The target is the phosphocarrier protein HPr from a Planctomycetota bacterium.

Target sequence: MPRIERSVTISNKMGLHARPSTAIAGAAGNFSSQVWLEKEGLSVDAKSVLELLMLAAECGSTVTISAEGDDAEAAVDAIVSLIESRFGELDVDV

Starting antibody Fv, with the heavy and light chains each numbered sequentially: VH: QVQLVQSGAEVKKPGSSVKVSCKASGGSISYYRYSWVRQAPGQGLEWMGGILPIIDKENYAQKFQGRVTITADESTSTAYMELSSLRSEDTAVYYCARGEPGKGGKVLPYWGRGTLVTVSS VL: DIQMTQSPSTLSASVGDRVTITCRASEGIGDDLAWYQQKPGKAPKLLIYKASSLDSGVPSRFSGSRSGTEFTLTISSLQPDDFATYYCQQDYSVLLTFGGGTKVEIK

Every structure and every effect on binding described here comes from computation, not from an experiment.

## Round 1: heavy K103Q

Heavy K103, in CDR-H3, only grazes target E84, and this substitution makes it a neutral glutamine. Versus the starting design, which is the current lead, the variant is predicted to be a far weaker binder.

No reliable bound arrangement emerges, so there are no new contacts to inspect. The positive charge may be useful near the acidic E84, but so faint a contact hardly explains the size of the loss.

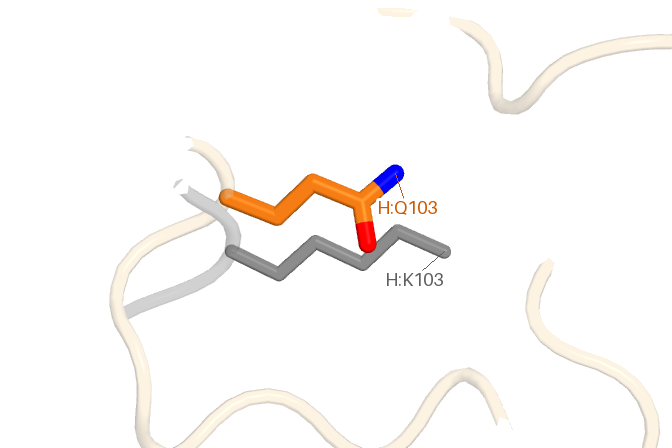
Heavy K103Q, with the old side chain in gray and the new one in orange; target residues, blue in these close-ups, are too distant to appear here. These views use one predicted model apiece and draw its polar contacts as dashes; the discussion ignores those that don't recur across predictions.

## Round 2: heavy G104L

The binder is altered by heavy G104L, which puts leucine at a CDR-H3 glycine that brushes target E84 and S85. Its predicted grip on the target loosens greatly.

The variant cannot be placed on the target with confidence. Glycine permits tight turns and close backbone approaches, and a leucine may interfere with either.

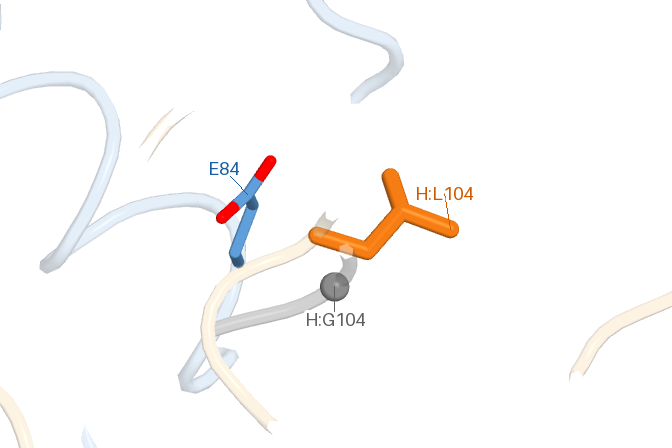
Heavy G104L beside target E84.

## Round 3: heavy P101Y

Heavy P101, also in CDR-H3, rests against D77 and V80 on a target helix. Once P101Y is in the sequence, affinity is expected to be much lower.

The modelled complex is too uncertain to show what the tyrosine touches. Proline is compact and restrains the backbone, so a large aromatic replacement may both crowd the helix and relax the loop.

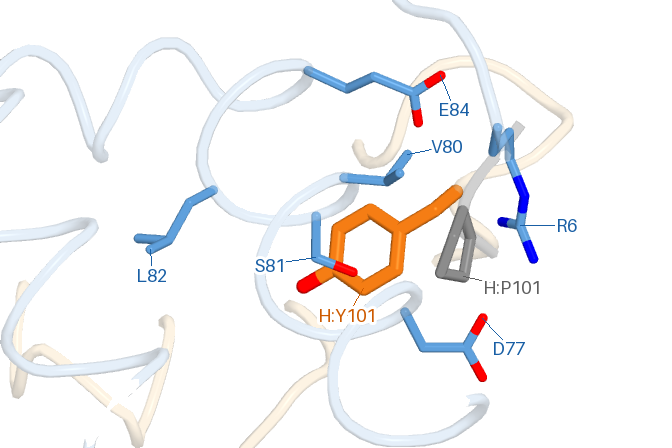
Heavy P101Y laid onto the earlier design's pose, with target residues including D77, V80, S81 and E84.

## Round 4: heavy I54V

In CDR-H2, heavy I54 lies against target A27 and L82, and valine shortens it by one carbon. The I54V variant is computed to be a much worse binder than the current lead, still the starting design.

It has no dependable binding geometry. A plausible reading is that isoleucine's full length is needed to reach this nonpolar patch.

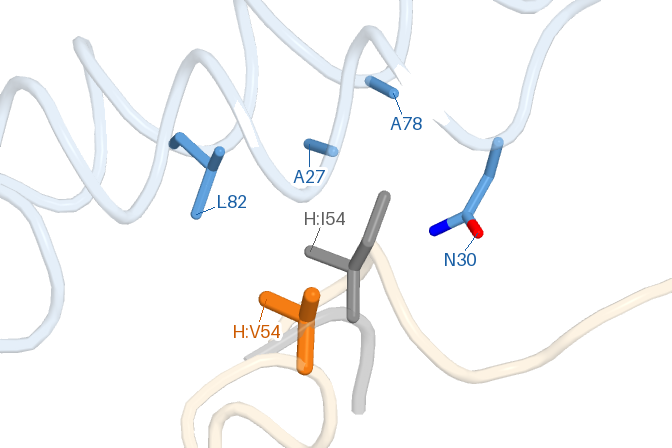
Heavy I54V with target A27, N30, A78 and L82.

## Round 5: heavy I55L

The neighboring heavy I55 contacts target A23, L82, F87 and L90. Leucine keeps its size but moves the branch one carbon farther from the backbone. Versus the current lead, the I55L variant is predicted to be a far stronger binder, and it becomes the new lead.

Heavy L55 sits against target R19, A23 and F87. Elsewhere, heavy Y31 gains contact with target A27 and a hydrogen bond to N30, and heavy Y32 settles on target S81. Heavy Y31 leaves target A74, heavy I54 leaves target L82, and heavy K106 is no longer near the like-charged target R86. The different branching probably lets the whole interface seat better.

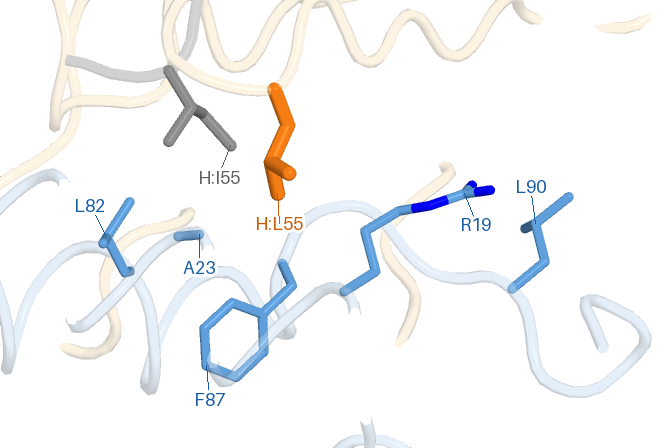
Heavy I55L among target R19, A23, L82, F87 and L90.

## Round 6: heavy S30K

Heavy S30, in CDR-H1, has no lasting contact with the target. Altering the lead by S30K loosens its modelled grip sharply.

The lysine only skims target N30. Heavy L55 gains target L82, but CDR-H1 loses packing: heavy Y31 from target A27, heavy Y32 from target S81, and heavy R33 from target S85. The long side chain seems to unsettle its loop while offering little in return.

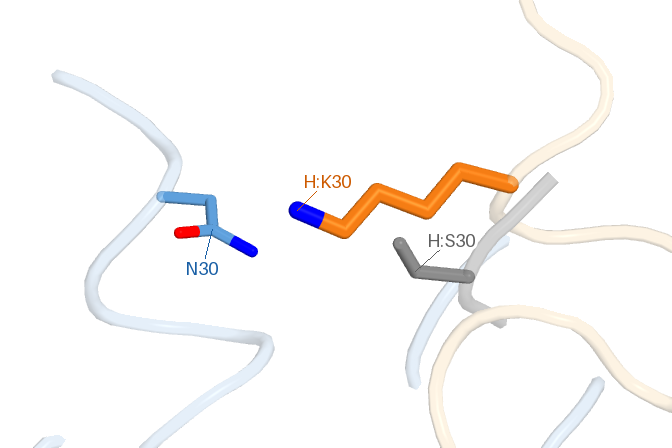
Heavy S30K next to target N30.

## Round 7: light D91Y

Light D91, in CDR-L3, makes no consistent contact with the target. With D91Y in the sequence, predicted affinity is far lower.

No trustworthy complex results, and contacts do not explain the loss. The aspartate may support the antibody's own loop structure in a way that a bulky tyrosine cannot.

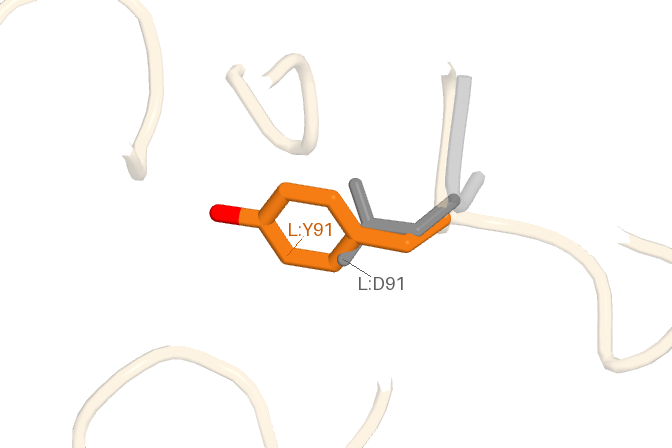
Light D91Y, with no target residue near enough to be drawn.

## Round 8: heavy K57I

Heavy K57, in CDR-H2, lies against target G88 and forms a salt bridge with target D93. The K57I variant is computed to be a worse binder than the current lead.

Isoleucine keeps the G88 contact but has no charge to pair with D93, and heavy K106 again comes near target R86. The missing salt bridge is the likeliest cost, perhaps with some added repulsion.

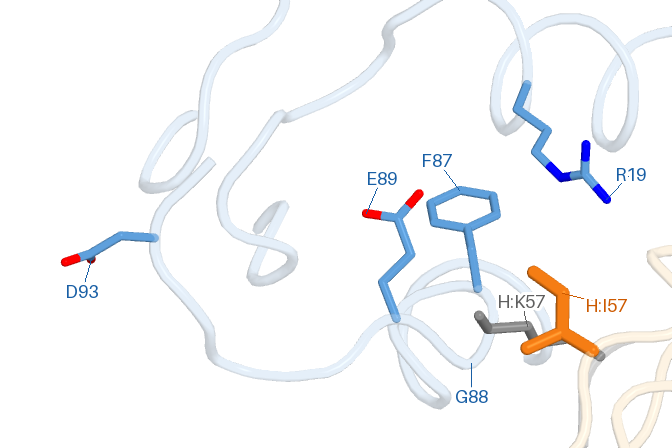
Heavy K57I with target R19, F87, G88, E89 and D93.

## Round 9: heavy K57Y

The same lysine, with its contacts to target G88 and D93, now becomes tyrosine. Against the current lead, heavy K57Y is expected to give a much weaker binder.

Tyrosine also touches G88 without the salt bridge, and the antibody shifts on the target. The packing changes of round 6 recur, and heavy Y32 gains a hydrogen bond to target D77. Both replacements remove the charge, so the ring's bulk may account for the larger loss here.

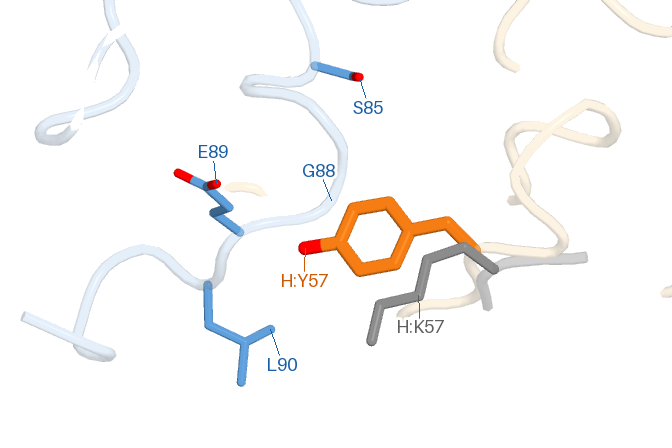
Heavy K57Y, with the old binder laid onto the new pose, near target S85, G88, E89 and L90.

## Round 10: heavy G104A

In the current lead, the backbone of heavy G104 hydrogen-bonds to target E84. The binder is altered by G104A, which adds just a methyl group, and its predicted hold becomes far looser.

As with leucine in round 2, no convincing placement is found. Since small and large side chains both fare badly, the loop probably needs a backbone shape or a close fit that only glycine allows.

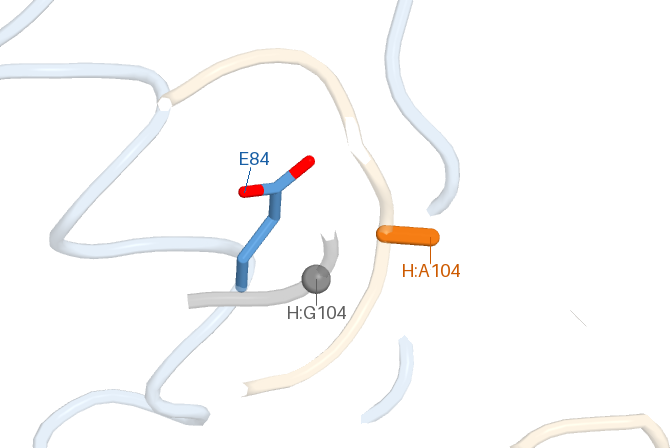
Heavy G104A beside target E84.

## Round 11: light V94R

Light V94, in CDR-L3, nestles against a target loop at R86, G88, E89 and L90. Once V94R is in place, computed affinity drops steeply.

The arginine keeps only L90, and the binder shifts, with the same heavy-chain gains and losses as in round 9. Although target E89 offers an opposite charge, no salt bridge appears. This site seems to suit a compact nonpolar side chain.

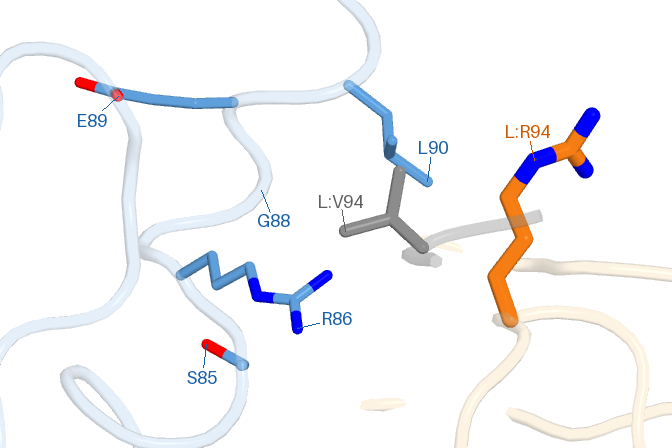
Light V94R with target S85, R86, G88, E89 and L90.

## Round 12: heavy R33N

Heavy R33 reaches from CDR-H1 to lean on target S85. The R33N variant is modelled as a far worse binder than the current lead.

The shorter asparagine scarcely reaches target S81 and S85. Heavy Y31, Y32 and L52 lose their packing against target A27, S81 and F87, respectively. New contacts, from heavy Y32 to target D77, heavy L55 to target L82 and light Y92 to target R86, do not compensate. Arginine's length may help keep the surrounding residues seated.

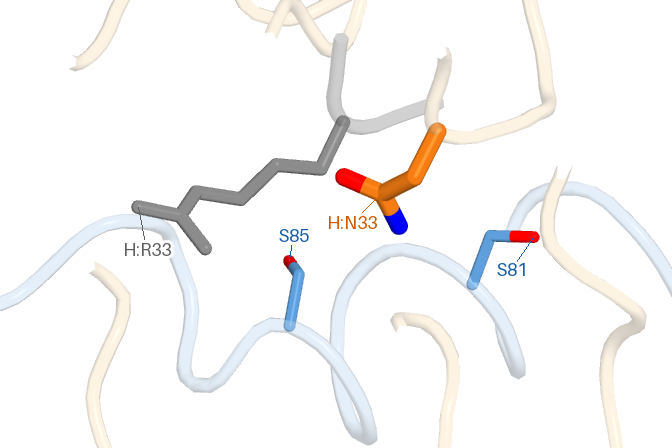
Heavy R33N near target S81 and S85.

## Round 13: light L95Y

Light L95, in CDR-L3, makes a hydrophobic contact with target L90. Versus the current lead, the L95Y variant is predicted to bind much more weakly.

The tyrosine finds no stable partner on the target, and the heavy-chain contacts rearrange as in round 9. Its rigid, polar-tipped ring probably cannot occupy the space that leucine fills.

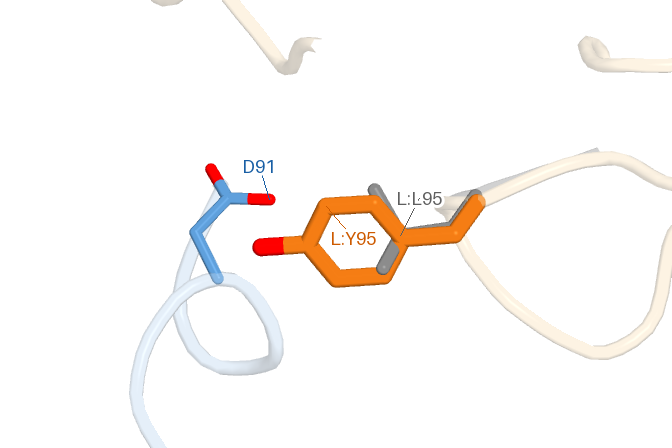
Light L95Y, with the old binder laid onto the new pose, near target D91.

## Round 14: heavy I54V

This substitution returns in a lead that carries heavy L55, where heavy I54 rests on target A27 alone. With I54V, the binder's predicted grip is loosened.

Valine loses A27 and only brushes target L82. The penalty is milder than in round 4, but both results suggest that valine is too short for this position.

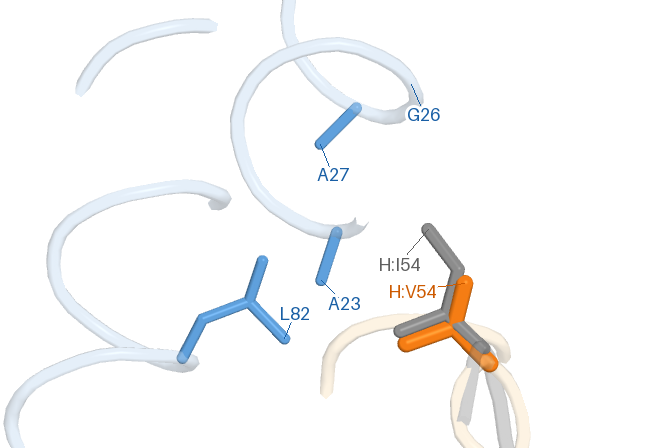
Heavy I54V with target A23, G26, A27 and L82.

## Round 15: heavy K106L

Heavy K106, in CDR-H3, hydrogen-bonds to the backbone of target E84 and lies against S85. Once K106L is in the sequence, affinity is expected to be far higher, and the variant becomes the current lead.

Leucine keeps the S85 contact but gives up the hydrogen bond, and heavy R33 also loses its packing on target S85. The contacts alone therefore do not explain the gain. Leucine may be easier to bury than a charged lysine. Relief of repulsion from target R86 is less certain, since that close approach already disappears in round 5.

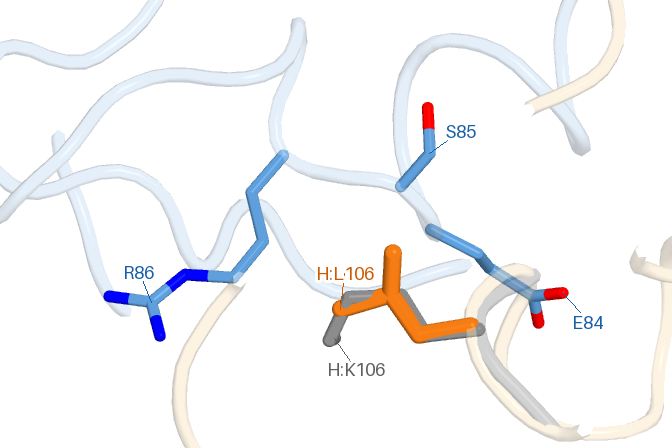
Heavy K106L with target E84, S85 and R86.

## The resulting design

The best design overall carries heavy I55L and heavy K106L. It is predicted to bind far better than the start, with a confidently modelled interface.

Final sequence: VH: QVQLVQSGAEVKKPGSSVKVSCKASGGSISYYRYSWVRQAPGQGLEWMGGILPILDKENYAQKFQGRVTITADESTSTAYMELSSLRSEDTAVYYCARGEPGKGGLVLPYWGRGTLVTVSS VL: DIQMTQSPSTLSASVGDRVTITCRASEGIGDDLAWYQQKPGKAPKLLIYKASSLDSGVPSRFSGSRSGTEFTLTISSLQPDDFATYYCQQDYSVLLTFGGGTKVEIK

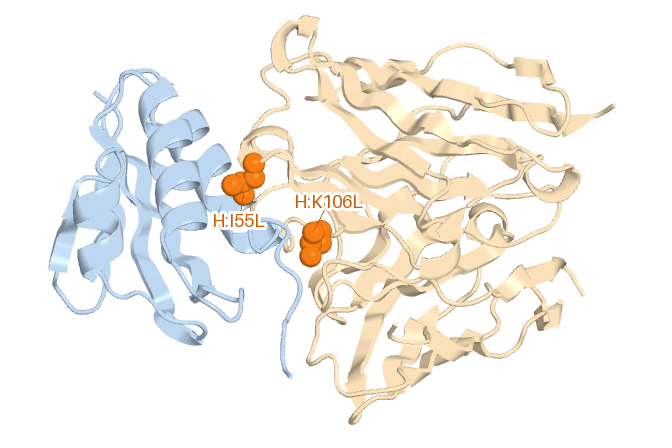
The whole final complex, with the target in pale blue, the binder in pale orange and the side chains that differ from the start as orange spheres.

## What this target wants from a binder

The predictions favor closely fitted aliphatic side chains on the target's nonpolar patch of A23, A27, L82 and F87. Heavy L52, I54 and L55 cover it, with isoleucine preferred to valine at 54 and leucine to isoleucine at 55. Alongside them, heavy Y31 lies on target A27, F31 and A78 and hydrogen-bonds to N30, while heavy Y32 rests on target S81.

Along the target helix from D77 to S85, they favor a compact proline at heavy 101, glycines at heavy 102 and 104 whose backbones bond to target E84, and leucine over lysine at heavy 106. The target loop from R86 to L90 is held by the backbone of light Y92, a hydrogen bond from heavy N59, and the nonpolar light V94 and L95. Lysine is the best residue tried at heavy 57, although its salt bridge is not evident in the final complex.

The changes to avoid, by these predictions, are a side chain at heavy 104, added bulk at heavy 30 or 101 or at light 91, 94 or 95, and the neutral replacements tried at heavy 33, 57 and 103. Several of these positions hardly touch the target, so a lack of contact does not make a residue free to change.